# Changing a minibinder against NADH-quinone oxidoreductase

The target is NADH-quinone oxidoreductase from Anaerolineaceae.

Target sequence: MNDQINRFMQLARLEKPEDRVDGIWFTAPGVDRNALTGAANELKFRLSTATCLERGDGEFDVIYHFVHESLAVNVRTTTKSQHMPSLARFLPSASWIEREMHDLYAVTFDGHPDPRPLVRPPQMPEGFFRKSAAESLLKESEAK

Starting binder sequence: SRLEREYISKLKEKGYKLIFSEKYIDDDGYEVNEYLFYSKKGRMAFLYVRENMPPTVSITKFKN

Folding the sequences together gives this model.
């Protein structure tokens, strides 16, 4: 674990790093937006992309994938009542990713500076890529 | 576009069937073509094609 990763962990208020083949992983029950975005900006950690995973309990895991030099640093967290704090105000590169996650999964990113639909077809509801919605769309398609 | 057709063809080869498609102009004035596919193995694929961007494919698995 190099000094910059340790500083990122401390500034972002993250714990229990896991060193995996695909990079460093942090798992946290929630995100401190100001700490995380402040750490990333101060230490020049670039947000590369994010992943949204539907859980079985009605919440979603969101994984923010950062890159620092040649190392991937992944921050996995979970929504609360299908809400997340938005990182986009302080990390503009999160803006488009969060709009996409909202469109596909109806996860609300609180404080997002531009929450317009991005990828959602106009006739589809928010969250059309959730398992239950996908099953309904499939059943409608088969009935025709 | 050629790349769009290649993505559609590859999904069909993998057993995905098209269930929805739409073409529209987005709020920024770009043409968008969107395709939703399903596979009998319980997967859905969402192909998003916007002008001046590489196509993206999102895949999710839903239960039985």
């Amino acid at each position: 674990m190099n000094d910059q990763i340790n500083r990122f962990m401390q500034l972002a208020r993250l714990e229990k790093p896991e060193d995996r083949v695909d990079g460093i992983w942090f798992t946290a029950p929630g995100v401190d937006r100001n700490a995380l975005t402040g750490a990333a900006n101060e230490l020049k950690f670039r947000l590369s992309t994010a992943t949204c995973l539907e859980r079985g309990d009605g919440e979603f895991d969101v994984i923010y994938h950062f890159v620092h030099e040649s190392l991937a640093v992944n921050v996995r967290t979970t929504t609360k009542s299908q809400h997340m704090p938005s990182l986009a105000r302080f990390l503009p590169s999160a803006s488009w990713i969060e709009r996409e996650m909202h469109d596909l999964y109806a996860v609300t990113f609180d404080g997002h500076p531009d929450p317009r639909p991005l990828v959602r077809p106009p006739q589809m509801p928010e969250g059309f890529f959730r398992k239950s919605a996908a099953e309904s769309l499939l059943k409608e398609s088969e009935a025709k | 576009s050629r790349l769009e057709r290649e993505y559609i063809s590859k999904l069909k080869e993998k057993g995905y069937k098209l269930i929805f498609s739409e073409k529209y102009i987005d709020d920024d004035g770009y043409e968008v073509n969107e395709y939703l596919f399903y596979s009998k193995k319980g997967r859905m694929a969402f192909l998003y094609v916007r002008e001046n961007m590489p196509p993206t494919v999102s895949i999710t698995k839903f239960k039985n």

Every structure and outcome here comes from computational prediction of the binding interface, not from measurement.

## Alanine in place of Glu22

Problem: The starting binder is the first baseline. With alanine in place of its Glu22, does it hold onto the target any differently?

Solution: Not really; the predicted hold is about the same. The starting binder has no reliable placement on the target, so there are no old contacts to compare. Ala22, on the first strand, only grazes the target's Pro121 and Gln123. Glu22 stays.

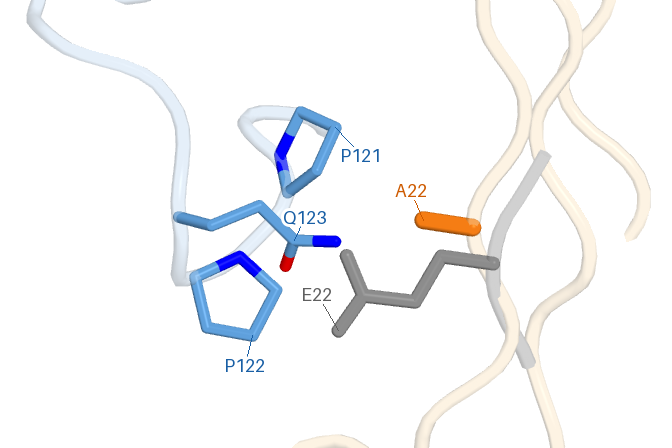
Alanine in place of Glu22, with the old side chain gray, the new one orange, and target Pro121, Pro122 and Gln123 blue. Each close-up shows one of several predicted models, with close polar atoms joined by dashes; a bond that most other predictions lack is treated as absent in the text.

## Phenylalanine in place of Tyr48

Problem: Choose one label for phenylalanine in place of the binder's Tyr48: beneficial, detrimental, or neutral.

Solution: Neutral, as predicted. This third-strand residue loses its hydroxyl but keeps its ring, which rests against target Val119. That contact brings no clear advantage over the uncertainly placed baseline, so Tyr48 stays.

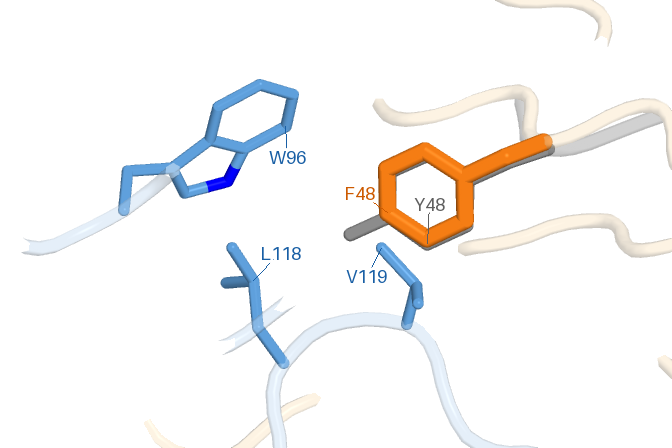
Phenylalanine in place of Tyr48, with target Trp96, Leu118 and Val119.

## Leucine in place of Phe20

Problem: Does the design with leucine in place of Phe20 gain or lose affinity compared with the baseline?

Solution: It loses predicted affinity. Neither design docks convincingly, so contacts cannot explain why the smaller, nonaromatic side chain fares worse on the first strand. The binder keeps Phe20.

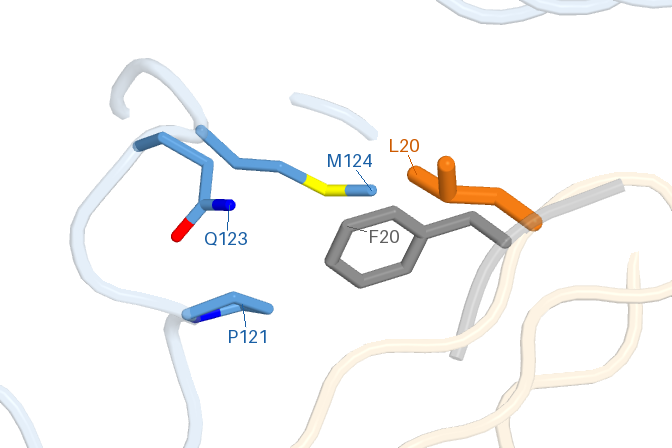
Leucine in place of Phe20, with target Pro121, Gln123 and Met124.

## Tyrosine in place of Ser58

Problem: True or false: the design with tyrosine in place of Ser58 would outperform the baseline in binding the target.

Solution: True, it is predicted to outperform it. Unsettled with serine, the binder now takes a defined position. Tyr58, on its fourth strand, hydrogen bonds to target Glu100 and packs against that residue, Leu104 and Phe129. The large ring probably reaches a nonpolar patch that serine cannot. This design becomes the baseline.

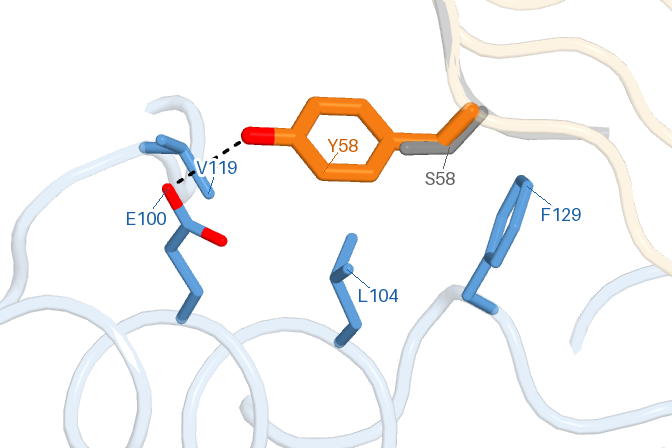
Tyrosine in place of Ser58, with target Glu100, Leu104, Val119 and Phe129.

## Aspartate in place of Met44

Problem: State how aspartate in place of the binder's Met44 alters the interaction with the target.

Solution: The modelled interaction is greatly diminished. Met44, on the third strand, lies against target Phe129 and Ala134, whereas the aspartate design has no dependable placement. A short, charged side chain probably suits these nonpolar partners poorly. Met44 stays.

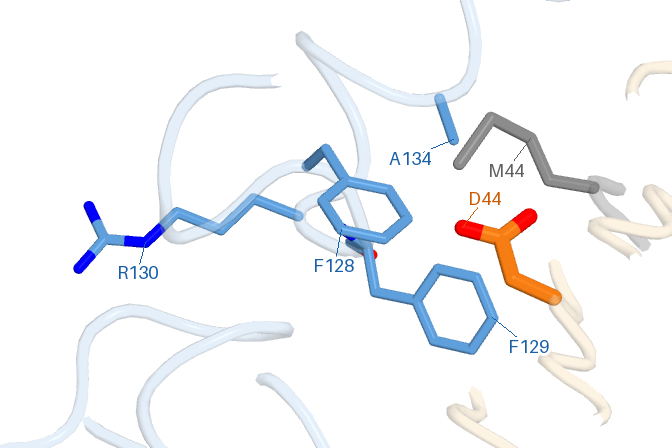
Aspartate in place of Met44, with target Phe128, Phe129, Arg130 and Ala134.

## Isoleucine in place of Tyr48

Problem: If we put isoleucine in place of its Tyr48, does the binder hold onto the target any differently?

Solution: Yes, its predicted hold weakens. Both side chains touch target Val119, and binder Arg50 even gains a hydrogen bond to the backbone of target Leu118. The contacts do not explain the loss, though a flat ring may fit better than a branched chain. Tyr48 stays.

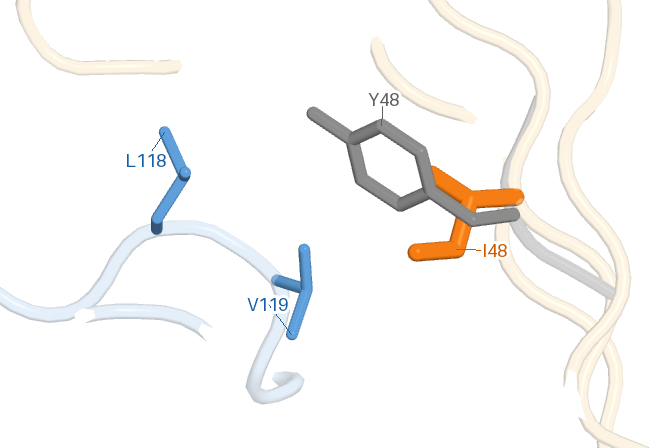
Isoleucine in place of Tyr48, with target Leu118 and Val119.

## Lysine in place of Leu36

Problem: Is lysine in place of the binder's Leu36 beneficial, detrimental, or neutral?

Solution: Strongly detrimental in the prediction. Leu36, on the second strand, meets target Phe129; with lysine, the binder's position becomes uncertain. The likely cost is burying a positive charge in nonpolar surroundings. The change is dropped.

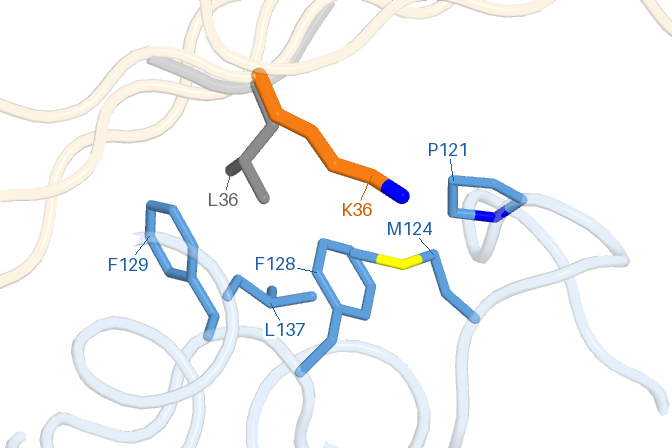
Lysine in place of Leu36, overlaid on the baseline's pose, with target Pro121, Met124, Phe128, Phe129 and Leu137.

## Alanine in place of Tyr58

Problem: Explain whether the design with alanine in place of Tyr58 gains or loses affinity against the baseline.

Solution: It loses a great deal of predicted affinity and no longer docks reliably. A methyl group cannot reproduce tyrosine's hydrogen bond to target Glu100, and is probably too small to span Leu104 and Phe129. Like serine, alanine suggests that this position needs bulk. Tyr58 stays.

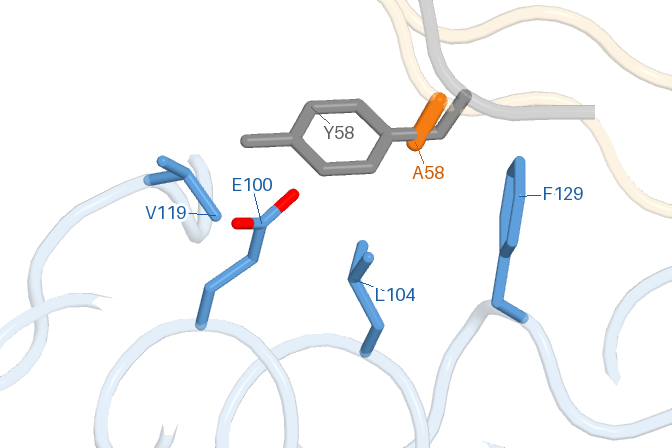
Alanine in place of Tyr58, with target Glu100, Leu104, Val119 and Phe129.

## Phenylalanine in place of Leu18

Problem: True or false: the design with phenylalanine in place of Leu18 would bind better than the baseline.

Solution: False, it is predicted to underperform by a wide margin. Leu18, on the first strand, has no consistent contact with the target, yet replacing it leaves the complex ill defined. Contacts offer no explanation; the larger ring may disturb the binder's own fold. Leu18 stays.

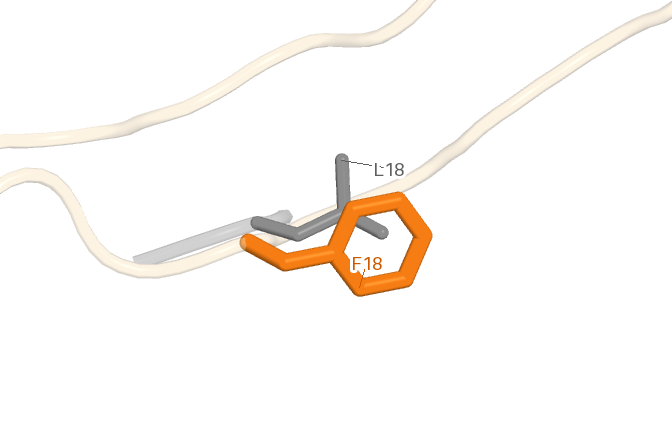
Phenylalanine in place of Leu18, overlaid on the baseline's pose, with no target residue near enough to draw.

## Tryptophan in place of Leu36

Problem: How does tryptophan in place of the binder's Leu36 alter the interaction?

Solution: The computed interaction is diminished. Leucine sits against target Phe129, while the tryptophan design finds no convincing position. Since both lysine and a bulky aromatic fare worse, this site probably favors a nonpolar side chain of moderate size. Leu36 stays.

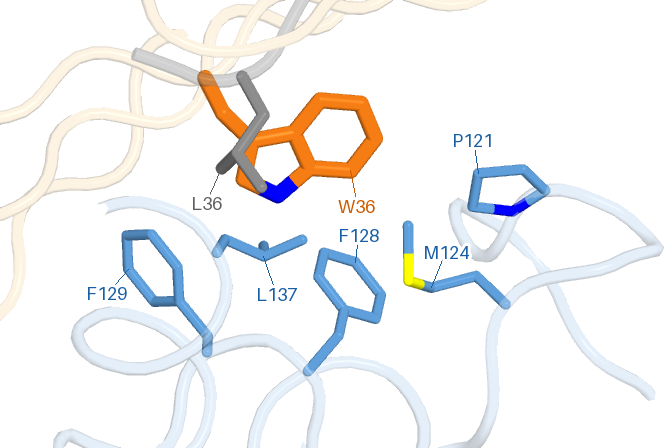
Tryptophan in place of Leu36, with target Pro121, Met124, Phe128, Phe129 and Leu137.

## Threonine in place of Phe46

Problem: With threonine in place of its Phe46, does the binder hold on any differently?

Solution: Yes, its predicted hold is far weaker. From the third strand, Phe46 touches target Leu104, Val119, Pro121, Phe128 and Phe129. With threonine, no reliable arrangement emerges, probably because a small, polar residue cannot fill this hydrophobic patch. Phe46 stays.

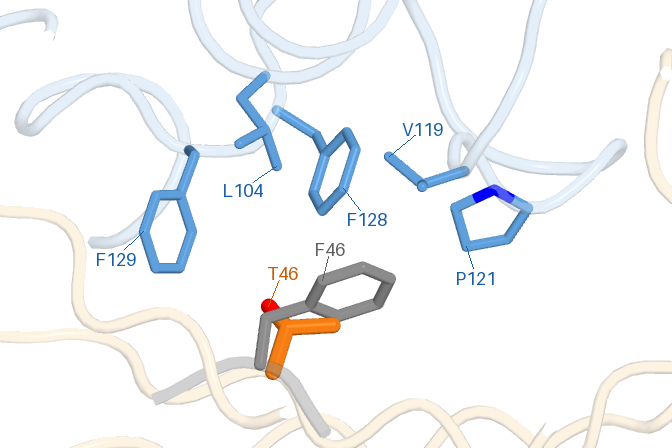
Threonine in place of Phe46, overlaid on the baseline's pose, with target Leu104, Val119, Pro121, Phe128 and Phe129.

## Isoleucine in place of Asp27

Problem: Choose one label for isoleucine in place of the binder's Asp27: beneficial, detrimental, or neutral.

Solution: Neutral, by prediction. Either side chain in this loop merely brushes target Arg116, which suggests that aspartate's charge contributes little here and that a nonpolar replacement adds little. The baseline is unchanged.

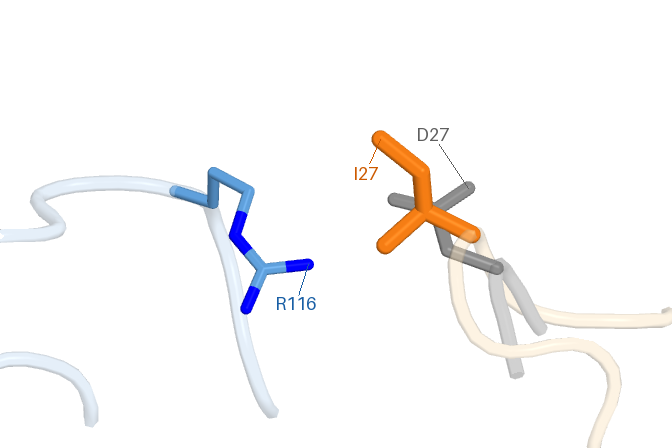
Isoleucine in place of Asp27, with target Arg116.

## Leucine in place of Tyr48

Problem: Does the design with leucine in place of Tyr48 gain or lose affinity relative to the baseline?

Solution: It loses predicted affinity. As with isoleucine, contact with target Val119 persists and binder Arg50 gains a hydrogen bond to the backbone of target Leu118, so contacts leave the loss unexplained. A preference for a ring fits all three replacements, although phenylalanine's tie comes from the starting binder. Tyr48 stays.

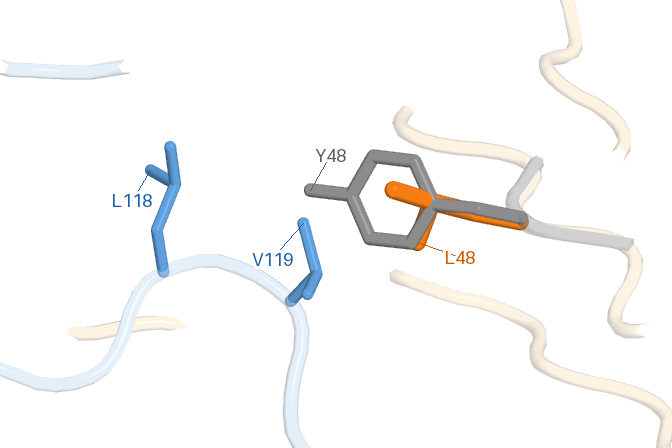
Leucine in place of Tyr48, with target Leu118 and Val119.

## Serine in place of Asp27

Problem: True or false: the design with serine in place of Asp27 would outperform the baseline.

Solution: True, it is expected to bind better. Where aspartate only skims target Arg116, serine hydrogen bonds to it, and binder Phe62 gains contact with target Ala134. A small polar residue may let the loop approach more closely than aspartate or isoleucine does. Ser27 joins Tyr58 in the baseline.

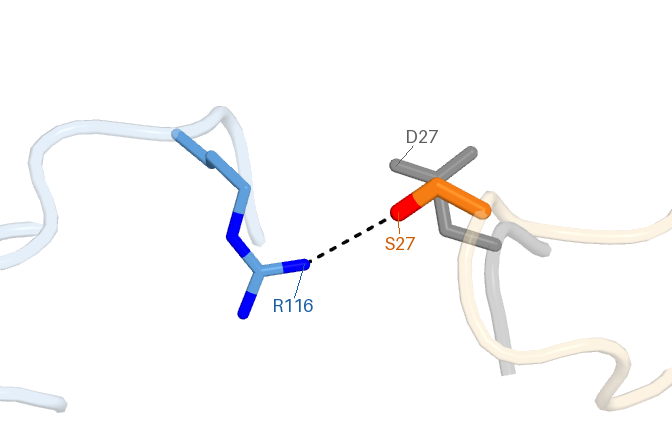
Serine in place of Asp27, with target Arg116.

## Glutamate in place of Phe62

Problem: State how glutamate in place of the binder's Phe62 alters the interaction.

Solution: The predicted interaction is sharply diminished. Phe62, in a loop near the binder's end, leans on target Lys131, Ala134 and Glu135; the glutamate design cannot be placed with confidence. Losing the ring and bringing a negative charge near target Glu135 may both contribute. Phe62 stays.

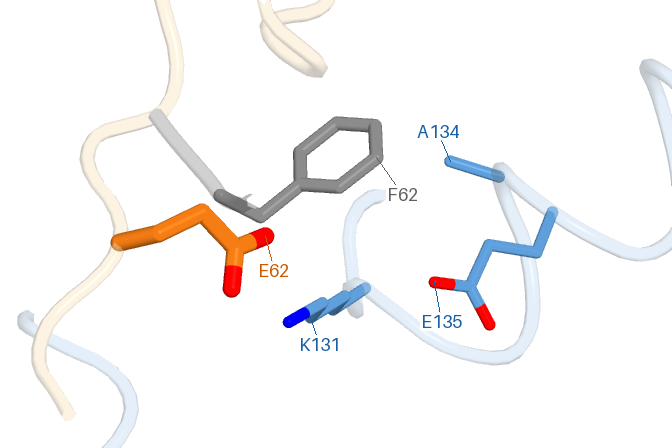
Glutamate in place of Phe62, overlaid on the baseline's pose, with target Lys131, Ala134 and Glu135.

## Valine in place of Thr60

Problem: If we put valine in place of its Thr60, does the binder's hold change?

Solution: Not really; the modelled hold is much as before. These similarly shaped loop residues both touch target Phe129, and valine also reaches target Lys131. Binder Phe62 gains contact with target Leu138, while binder Leu36 loses target Phe129, so the shifts may cancel. Thr60 stays.

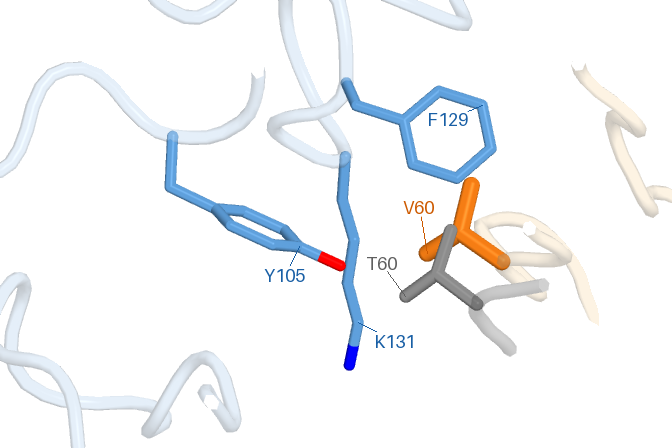
Valine in place of Thr60, with target Tyr105, Phe129 and Lys131.

## Glycine in place of Glu34

Problem: Is glycine in place of the binder's Glu34 beneficial, detrimental, or neutral?

Solution: Strongly beneficial in the prediction. Glu34, on the second strand, touches target Pro121, while glycine makes no lasting contact. Binder Phe20 now meets target Gln123, and binder Glu22 shifts from target Pro122 to Pro121 and hydrogen bonds to the backbone of target Gln123. Binder Leu36 and Phe46 lose contact with target Phe129 and Leu104, respectively. Removing the side chain probably makes room for the target's loop to settle against the first strand. Gly34 enters the baseline.

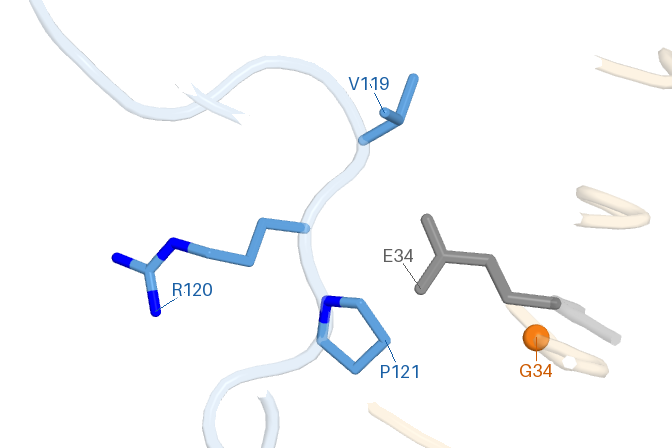
Glycine in place of Glu34, with target Val119, Arg120 and Pro121.

## Lysine in place of Ser27

Problem: Explain whether the design with lysine in place of Ser27 gains or loses affinity against the baseline.

Solution: It loses predicted affinity. Ser27 rests on target Arg116, hydrogen bonds to it through the binder's backbone, and also bonds to the backbone of target Pro117. Lysine touches target Arg116 and Leu118 but lacks those bonds and brings its positive charge near target Arg99. Binder Asp28 also loses its salt bridge to target Arg116. These costs appear to outweigh a regained hydrogen bond between binder Tyr58 and target Glu100. Ser27 stays.

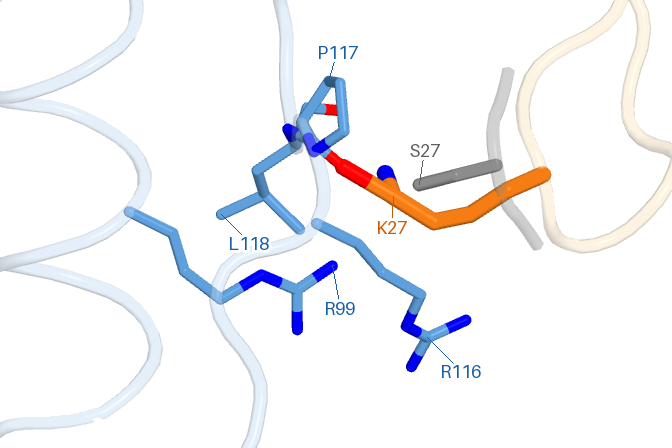
Lysine in place of Ser27, with target Arg99, Arg116, Pro117 and Leu118.

## What this target wants from a binder

The best design carries tyrosine in place of Ser58, serine in place of Asp27 and glycine in place of Glu34. It has a confidently modelled interface and is predicted to bind far better than the start.

Its sequence: SRLEREYISKLKEKGYKLIFSEKYIDSDGYEVNGYLFYSKKGRMAFLYVRENMPPTVYITKFKN

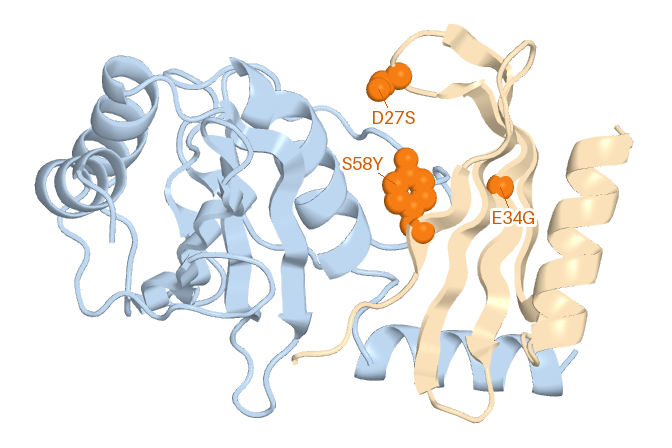
The whole final complex, with the target pale blue, the binder pale orange and the side chains that differ from the start as orange spheres.

The predictions favor strands that present aromatic and other nonpolar side chains to the target's Leu104, Val119, Pro121, Phe128 and Phe129. On the binder, that means rings at Phe20, Phe46, Tyr48 and Tyr58, supported by Met44 and the moderately sized Leu36. Tyr58's hydrogen bond is absent from the best design, so its packing probably matters more.

Along the target's loop from Arg116 to Gln123, the predictions favor room and well-placed polar groups. Glycine at binder position 34 appears to let Phe20 and Glu22 engage, while the binder's Ser27 and Asp28 supply hydrogen bonds and a salt bridge around target Arg116.

The predictions disfavor charged replacements for the binder's Leu36, Met44 and Phe62, although Phe62 is not among the best design's steady contacts. They also argue against positive charge at binder position 27 near the target's arginines, bulky rings at positions 18 and 36, and trading the interface's aromatic side chains for smaller, nonaromatic ones.